Nanobody changes at a pterin dehydratase surface

The target is a putative pterin-4-alpha-carbinolamine dehydratase from Streptomycetaceae: MNVMSEREIDEHLAGLPHWTRDGDTITRLVTPIRYHAGVALIVHVADLSRLTHHHADINLSFDGVRFTLTTHDAGGVLTDADFLLAERIDQVVTGHSAAWDIAALN

The starting nanobody, numbered sequentially like the target: QVQLVEYGGGSVQAGGYLRLSCVASGSDTDLFFSGWYRQAPGKERELVASIFSLGSTYYADSVKGRFTISRDNAKNTVYLQMNSLKPEDTAVYYCAAKPILEPGDRYWGQGTQVTVSS

Here is the predicted structure of the unmutated complex.
């Protein structure tokens, strides 16, 4: 929706240290994480994305879960929606780490 | 639309403290990003500290450990607690904020002068 300046992108990214920029995308790799825990994380993030109307590209492998954000409707550039979702994903990841520590007794 | 007003600037001796307040008012005070910037004479404006809607924060290296940004959502106010002030912190401090998913650039306050004497 809004095209962000390079300075504004850098300023937003500075507050989200788990995310790295590659051109017009920002990416977080969540690792280490067991494959089954990664599936659970993806389901939670998908539900969050439905509620916020913005979606990440998600890759699940044995190395972890990779979230990649860009705004496709804006021509594949970074917008405020990407950074809003990034902060929300971070909160979900934090919550999942606590839950899976407890659930490991299964 | 959002209006931002800074409070709390002034003059202090080196080693002193100040607390700045940025009060948001208007039709859309649900803020995604809030930041404190400063501009010293002859220098470019720089981001000092920022806070996202869920509490993620950033601090410039020059202020880490001395400055703290916080938010009171009930008062639509963002604070900058400035401790152990140095003469090089002398600048006009500006509040900036961006409502959730609103088109356009950030909103800016008018600025408040902070002067730190040696």
């Amino acid at each position: 929706m809004n095209v962000m300046s390079e300075r504004e992108i850098d300023e937003h990214l500075a507050g989200l240290p788990h995310w790295t920029r590659d051109g017009d995308t920002i990416t977080r790799l969540v690792t280490p994480i067991r494959y089954h825990a990664g599936v659970a994380l993806i389901v939670h993030v998908a539900d969050l994305s439905r509620l916020t109307h913005h979606h990440a590209d998600i890759n699940l492998s044995f190395d972890g879960v990779r979230f990649t954000l860009t705004t496709h409707d804006a021509g594949g550039v970074l917008t405020d929606a990407d950074f809003l979702l990034a902060e929300r994903i971070d909160q979900v990841v934090t919550g999942h780490s606590a839950a899976w520590d407890i659930a490991a007794l299964n | 639309q959002v209006q931002l007003v800074e409070y709390g600037g002034g003059s202090v001796q080196a080693g002193g403290y100040l607390r700045l307040s940025c009060v948001a008012s208007g039709s859309d005070t649900d803020l995604f990003f809030s930041g404190w910037y400063r501009q010293a004479p002859g220098k470019e404006r720089e981001l000092v500290a920022s806070i996202f809607s869920l509490g993620s924060t950033y601090y410039a290296d020059s202020v880490k450990g001395r400055f703290t940004i916080s938010r009171d959502n009930a008062k639509n106010t963002v604070y900058l607690q400035m401790n152990s002030l140095k003469p090089e912190d002398t600048a006009v401090y500006y509040c900036a904020a961006k409502p959730i998913l609103e088109p356009g650039d950030r909103y800016w306050g008018q600025g408040t002068q902070v002067t730190v004497s040696s």

Every structure and binding effect here is a computational prediction, not a measurement.

Trial 1 makes p.Leu54His in the nanobody's CDR2 and p.Lys98Ser in CDR3. Leu54 rests against target Glu87, Arg88 and Gln91, while Lys98 forms salt bridges with target Glu8 and Asp80. The pair greatly weakens predicted affinity, so the start remains the working design. No reliable pose emerges. Serine cannot form salt bridges, but either change could be responsible.

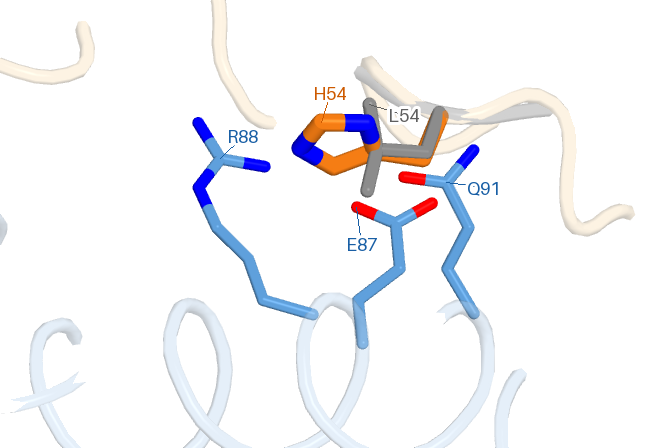
The p.Leu54His change overlaid on the earlier pose near target Glu87, Arg88 and Gln91, with the old side chain gray, the new orange and target residues blue. The close-ups each come from a single predicted structure, whose polar contacts are dashed; the discussion ignores those that don't recur across predictions.

Trial 2 combines p.Ser56Asn and p.Tyr58Phe in CDR2. Ser56 hydrogen-bonds to target Glu87, and Tyr58 lies against target Ala14. Computationally, the variant binds less well than the working design and is dropped. Its placement is uncertain, though asparagine may not reproduce serine's short reach to the carboxylate.

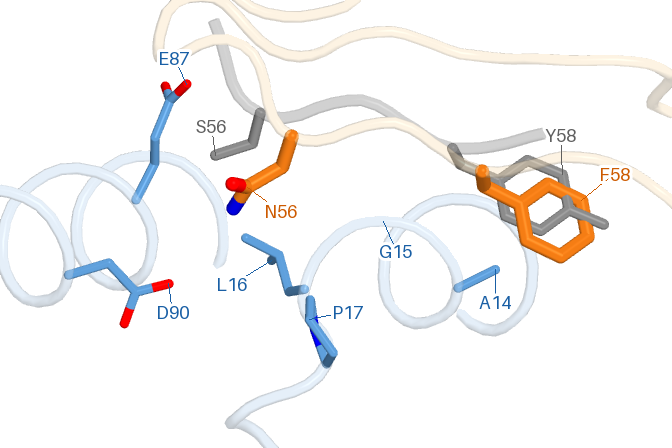
The p.Ser56Asn and p.Tyr58Phe changes near target Ala14, Gly15 and Glu87.

Trial 3 pairs p.Leu54Tyr, beside target Glu87 and Arg88, with p.Thr57Ile, where threonine grazes target Gly15. Predicted engagement fades sharply, and neither is kept. The model cannot place this variant with confidence; a large ring at 54 may crowd the target helix.

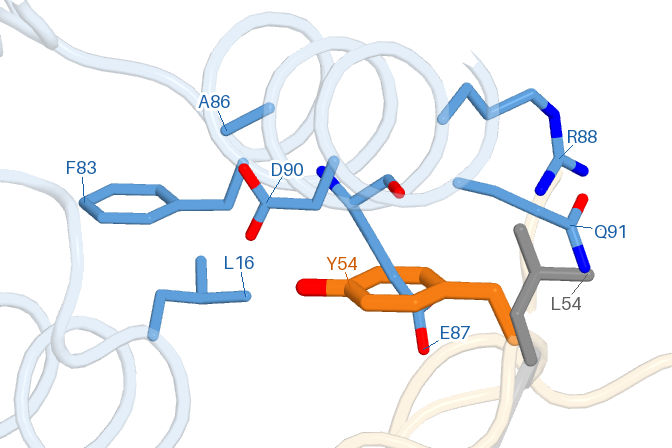
The p.Leu54Tyr change overlaid on the earlier pose near target Glu87, Arg88 and Gln91.

Trial 4 tests p.Leu54Ile alone, at a residue whose backbone hydrogen-bonds to target Glu87. The bottom line is poorer predicted binding, so leucine stays. There is no dependable pose, but isoleucine branches next to the backbone and may strain the loop shape that bond needs.

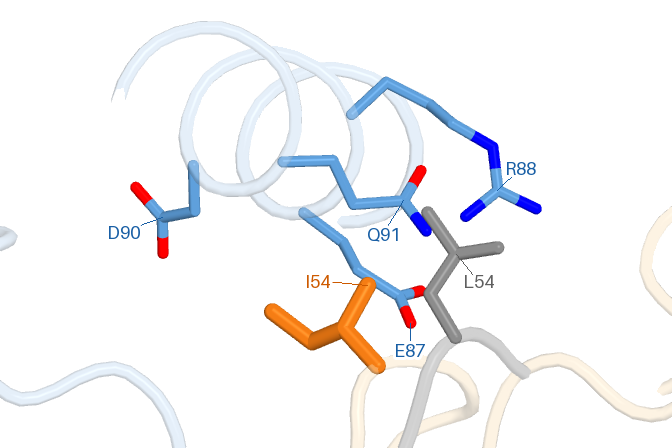
The p.Leu54Ile change near target Glu87, Arg88 and Gln91.

Trial 5 makes p.Leu54Gly, removing the side chain that lies against target Glu87, Arg88 and Gln91, and p.Ile100Leu in CDR3, where isoleucine only brushes target Leu84. The pair seems to enhance predicted affinity and enters the working design. Gly54 keeps the backbone bond to Glu87, Leu100 settles against Leu84, and binder Ser53 gains a hydrogen bond to Arg88. A freer loop and better hydrophobic contact could each contribute.

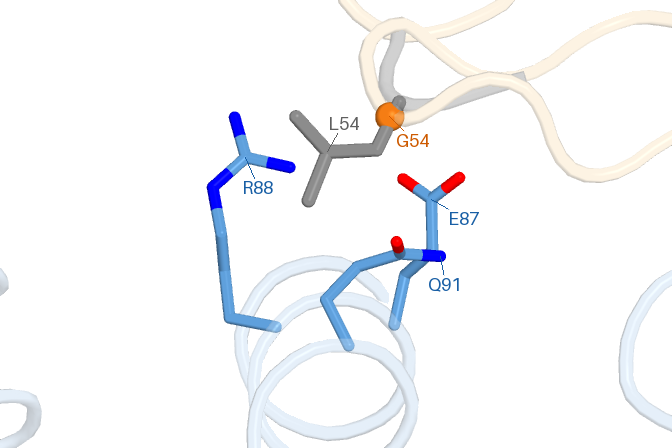
The p.Leu54Gly change near target Glu87, Arg88 and Gln91.

Trial 6 is p.Phe52Tyr, at a CDR2 ring that contacts target His12, Gly15, Leu16 and Glu87. In predicted binding, the advantage goes to the working design by a wide margin, and phenylalanine stays. No pose is trustworthy. With these neighbors, the added hydroxyl may fit poorly.

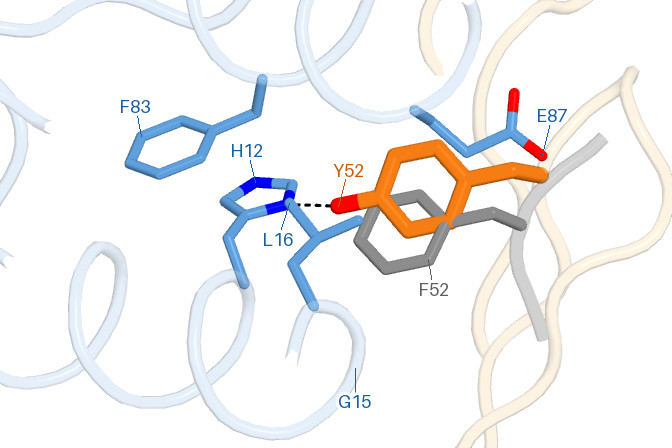
The p.Phe52Tyr change among target His12, Gly15, Leu16, Phe83 and Glu87.

Trial 7 joins p.Phe33Gln in CDR1 to p.Ser53Gly. Phe33 leans on target His12, and Ser53 hydrogen-bonds to target Arg88. Together they severely weaken predicted affinity and are discarded. The arrangement is unresolved, and losing either the ring or the hydroxyl could matter.

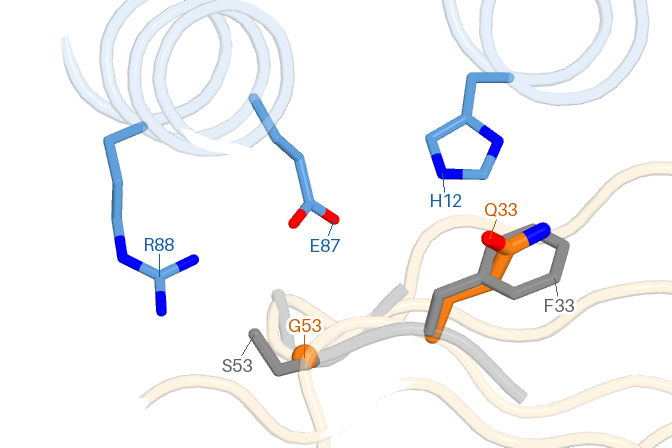
The p.Phe33Gln and p.Ser53Gly changes overlaid on the earlier pose near target His12, Glu87 and Arg88.

Trial 8 makes p.Phe52Asn, at the ring beside target His12 and Leu16, and p.Lys98Arg, at the lysine bridging target Glu8 and Asp80. Computationally, this binder compares very unfavorably with the working design and is set aside. It has no settled pose. The charge at 98 survives, so lost aromatic contact or arginine's bulk may be the cause.

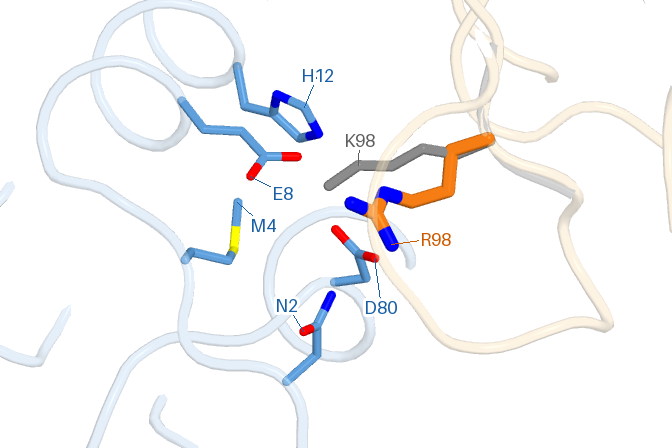
The p.Lys98Arg change overlaid on the earlier pose near target Glu8, His12 and Asp80.

Trial 9 combines p.Phe52Glu and p.Tyr58Leu, replacing rings that cover target His12, Ala14, Gly15 and Leu16. Modelled engagement falls steeply, and both rings stay. No credible complex forms. Beyond the lost aromatic surface, glutamate at 52 might be repelled by target Glu87.

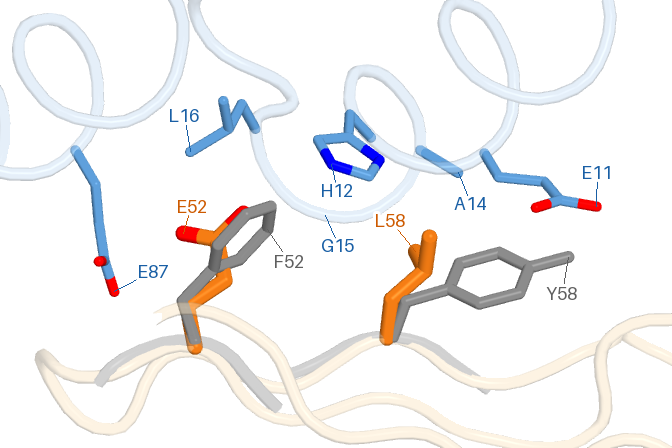
The p.Phe52Glu and p.Tyr58Leu changes overlaid on the earlier pose near target His12, Ala14 and Glu87.

Trial 10 makes p.Ser56Lys and p.Leu100Asp, at residues touching target Glu87 and Leu84 respectively. The result is much poorer predicted binding, and neither is retained. The pose is uncertain. Lysine may be too long despite its complementary charge, and aspartate is a poor partner for a hydrophobic leucine.

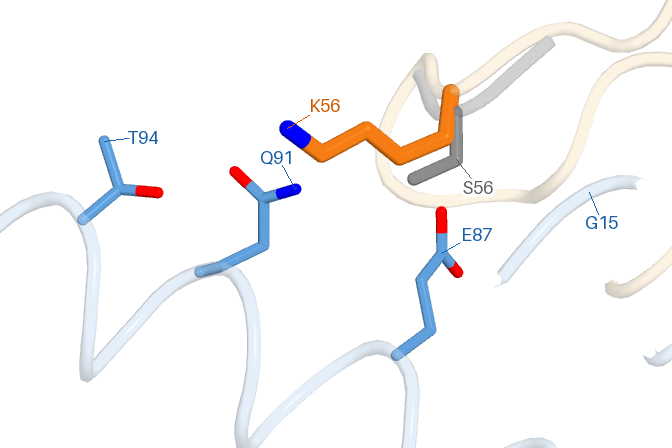
The p.Ser56Lys change overlaid on the earlier pose near target Glu87, Gln91 and Thr94.

Trial 11 brings together p.Gly54Glu, p.Lys98Gln and p.Gly104Tyr. The glycine backbones hydrogen-bond to target Glu87 and Asn2 respectively, and Lys98 pairs with target Glu8 and Asp80. The set seems to diminish predicted affinity greatly and is dropped. The nanobody docks differently: Glu54 meets target Ala40 and Val43, Gln98 bonds to the backbone of target Gly95, and Tyr104 touches target Gln91. Trading positive for negative charge plausibly disfavors the original acidic site.

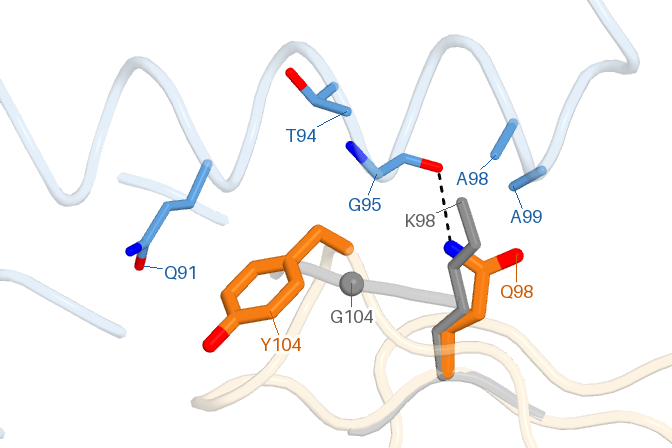
The p.Lys98Gln and p.Gly104Tyr changes near target Gln91, Gly95 and Ala99, with the old binder overlaid on the new pose.

Trial 12 tests p.Ser53Glu, at the serine bonded to target Arg88. Predicted binding strongly favors the working design, which stands. The variant cannot be placed reliably. Glutamate could in principle pair with Arg88, but repulsion from neighboring Glu87 may outweigh that.

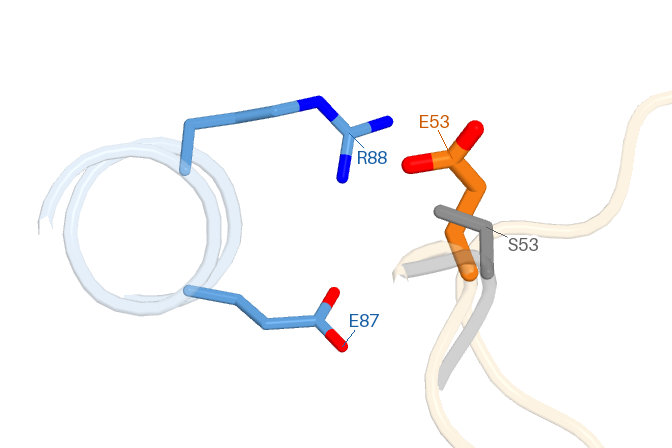
The p.Ser53Glu change overlaid on the earlier pose near target Glu87 and Arg88.

Trial 13 is p.Leu100Trp, at the contact with target Leu84. It weakens predicted affinity considerably, so leucine remains. No firm pose results; tryptophan is hydrophobic too, but probably too large here.

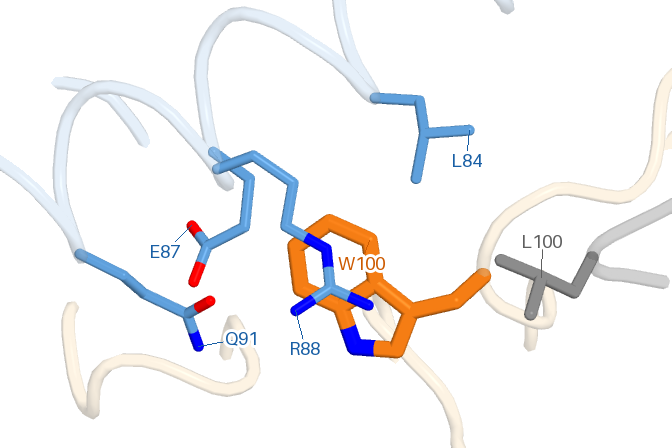
The p.Leu100Trp change near target Leu84, Glu87 and Arg88.

Trial 14 combines p.Ser53Thr, p.Gly54Asp and p.Thr57Ile. Ser53 bonds to target Arg88, the Gly54 backbone bonds to target Glu87, and Thr57 skims target Gly15. Computationally, the variant binds far less well and is abandoned. Its position is unclear. Aspartate beside Glu87 is one suspect, although the changes cannot be separated.

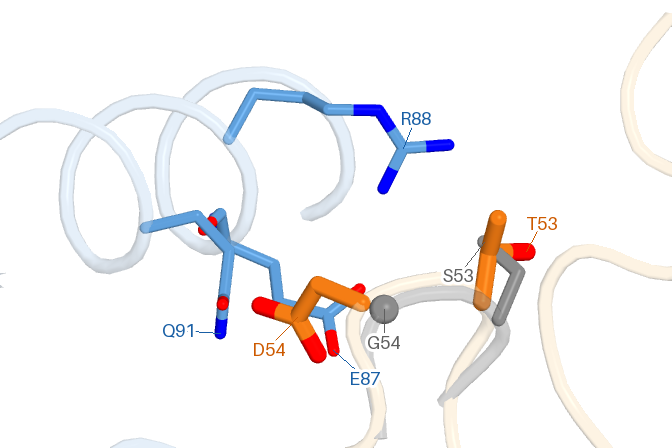
The p.Ser53Thr and p.Gly54Asp changes overlaid on the earlier pose near target Glu87, Arg88 and Gln91.

Trial 15 makes p.Gly55Tyr, at another residue whose backbone bonds to target Glu87. Predicted engagement remains about steady, and glycine is kept. Tyr55 preserves the bond, while binder Pro103 gains contacts with target Asn2 and Asp80. The ring makes no contact of its own, which may explain the tolerance.

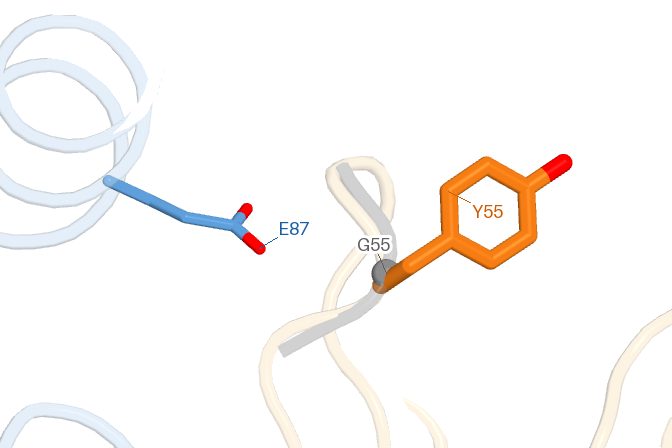
The p.Gly55Tyr change near target Glu87.

Trial 16 tests p.Asp105Ser in CDR3, where aspartate scarcely reaches target Asn2. The outcome is improved predicted binding, and serine joins the working design. Ser105 makes equally little contact, and binder Gly55 and Ser56 lose hydrogen bonds to target Glu87, so the contacts do not explain the gain. Relief of repulsion might, since Asp105 sits near target Glu8 in the starting design.

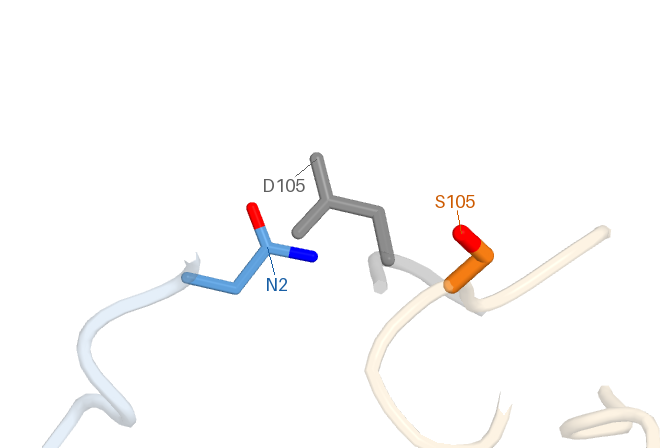
The p.Asp105Ser change near target Asn2, with the old binder overlaid on the new pose.

Trial 17 makes p.Phe33Tyr, p.Phe52Tyr and p.Ser53Gln. Both phenylalanines contact target His12, and Ser53 now bonds to target Glu87. The trio seems to enhance predicted affinity and is carried forward. Tyr33 stays against His12, Tyr52 hydrogen-bonds to that histidine's side chain and backbone and reaches target Phe83, and Gln53 bonds to target Arg88. Binder Gly54 gains a backbone bond to target Gln91, while binder Glu44 loses a salt bridge to target Arg7. Since p.Phe52Tyr alone fares badly in trial 6, its fit probably depends on the accompanying changes or on Ser105.

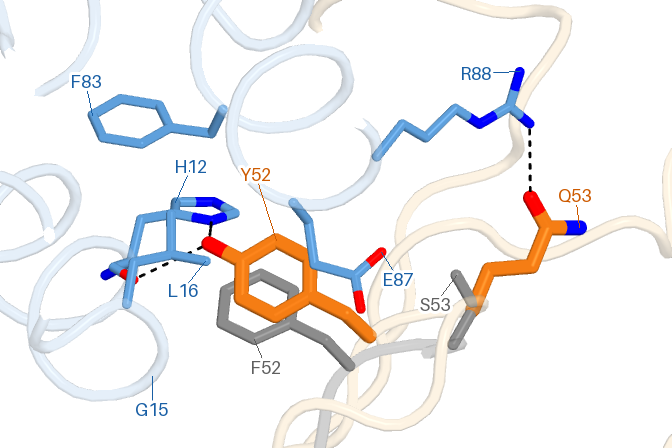
The p.Phe52Tyr and p.Ser53Gln changes near target His12, Phe83, Glu87 and Arg88.

Trial 18 is p.Tyr33Phe, reverting the ring that rests on target His12. The predicted advantage lies with the working design, so tyrosine stays. Phe33 still touches His12, but binder Gly55 loses its backbone bond to target Glu87. The hydroxyl evidently helps in this setting, perhaps by indirectly positioning CDR2.

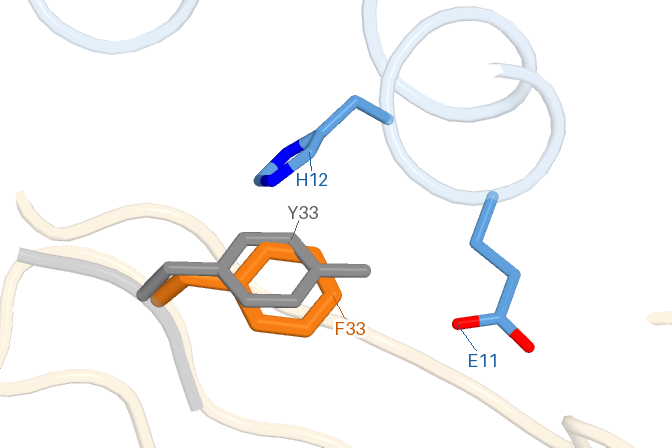
The p.Tyr33Phe change near target Glu11 and His12.

The best design overall comes from trial 17 and carries p.Phe33Tyr, p.Phe52Tyr, p.Ser53Gln, p.Leu54Gly, p.Ile100Leu and p.Asp105Ser. Its modelled interface is confident, and its predicted binding is far better than the start's.

Its sequence is: QVQLVEYGGGSVQAGGYLRLSCVASGSDTDLFYSGWYRQAPGKERELVASIYQGGSTYYADSVKGRFTISRDNAKNTVYLQMNSLKPEDTAVYYCAAKPLLEPGSRYWGQGTQVTVSS

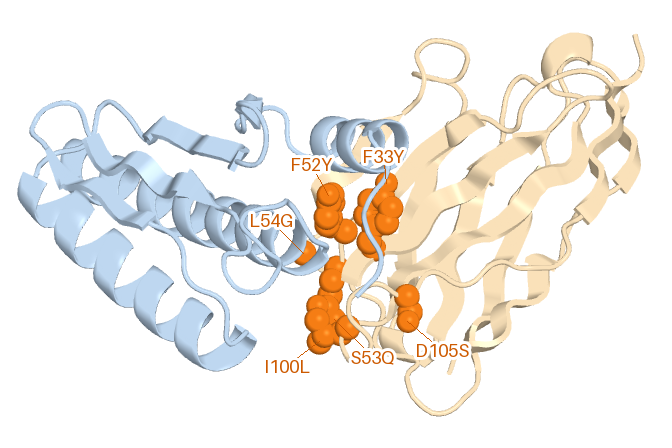
The final complex, with the target pale blue, the binder pale orange and side chains that differ from the start as orange spheres.

The predictions favor a binder that surrounds target His12 with aromatic rings at 32, 33 and 52, with tyrosines at 33 and 52 in the company of Gln53, which bonds to target Arg88. Target Glu87 is served by a compact loop, with backbone bonds from 54 to 56, glycine at 54 and serine's hydroxyl at 56; position 55 also tolerates tyrosine. Binder Lys98 and Arg106 supply positive charge to target Glu8, Glu11 and Asp80, and a moderately sized leucine at 100 covers target Leu84. Framework Tyr37, Arg45 and Leu47 hold target Arg7 and Glu11, although no trial tests them.

The predictions disfavor negative charge at binder positions 52 to 54, 100 and 105, bulky or beta-branched residues at 54, tryptophan at 100, and loss of Lys98 or the aromatic rings. Many of these warnings come from combined changes, so they are less certain than those tested singly.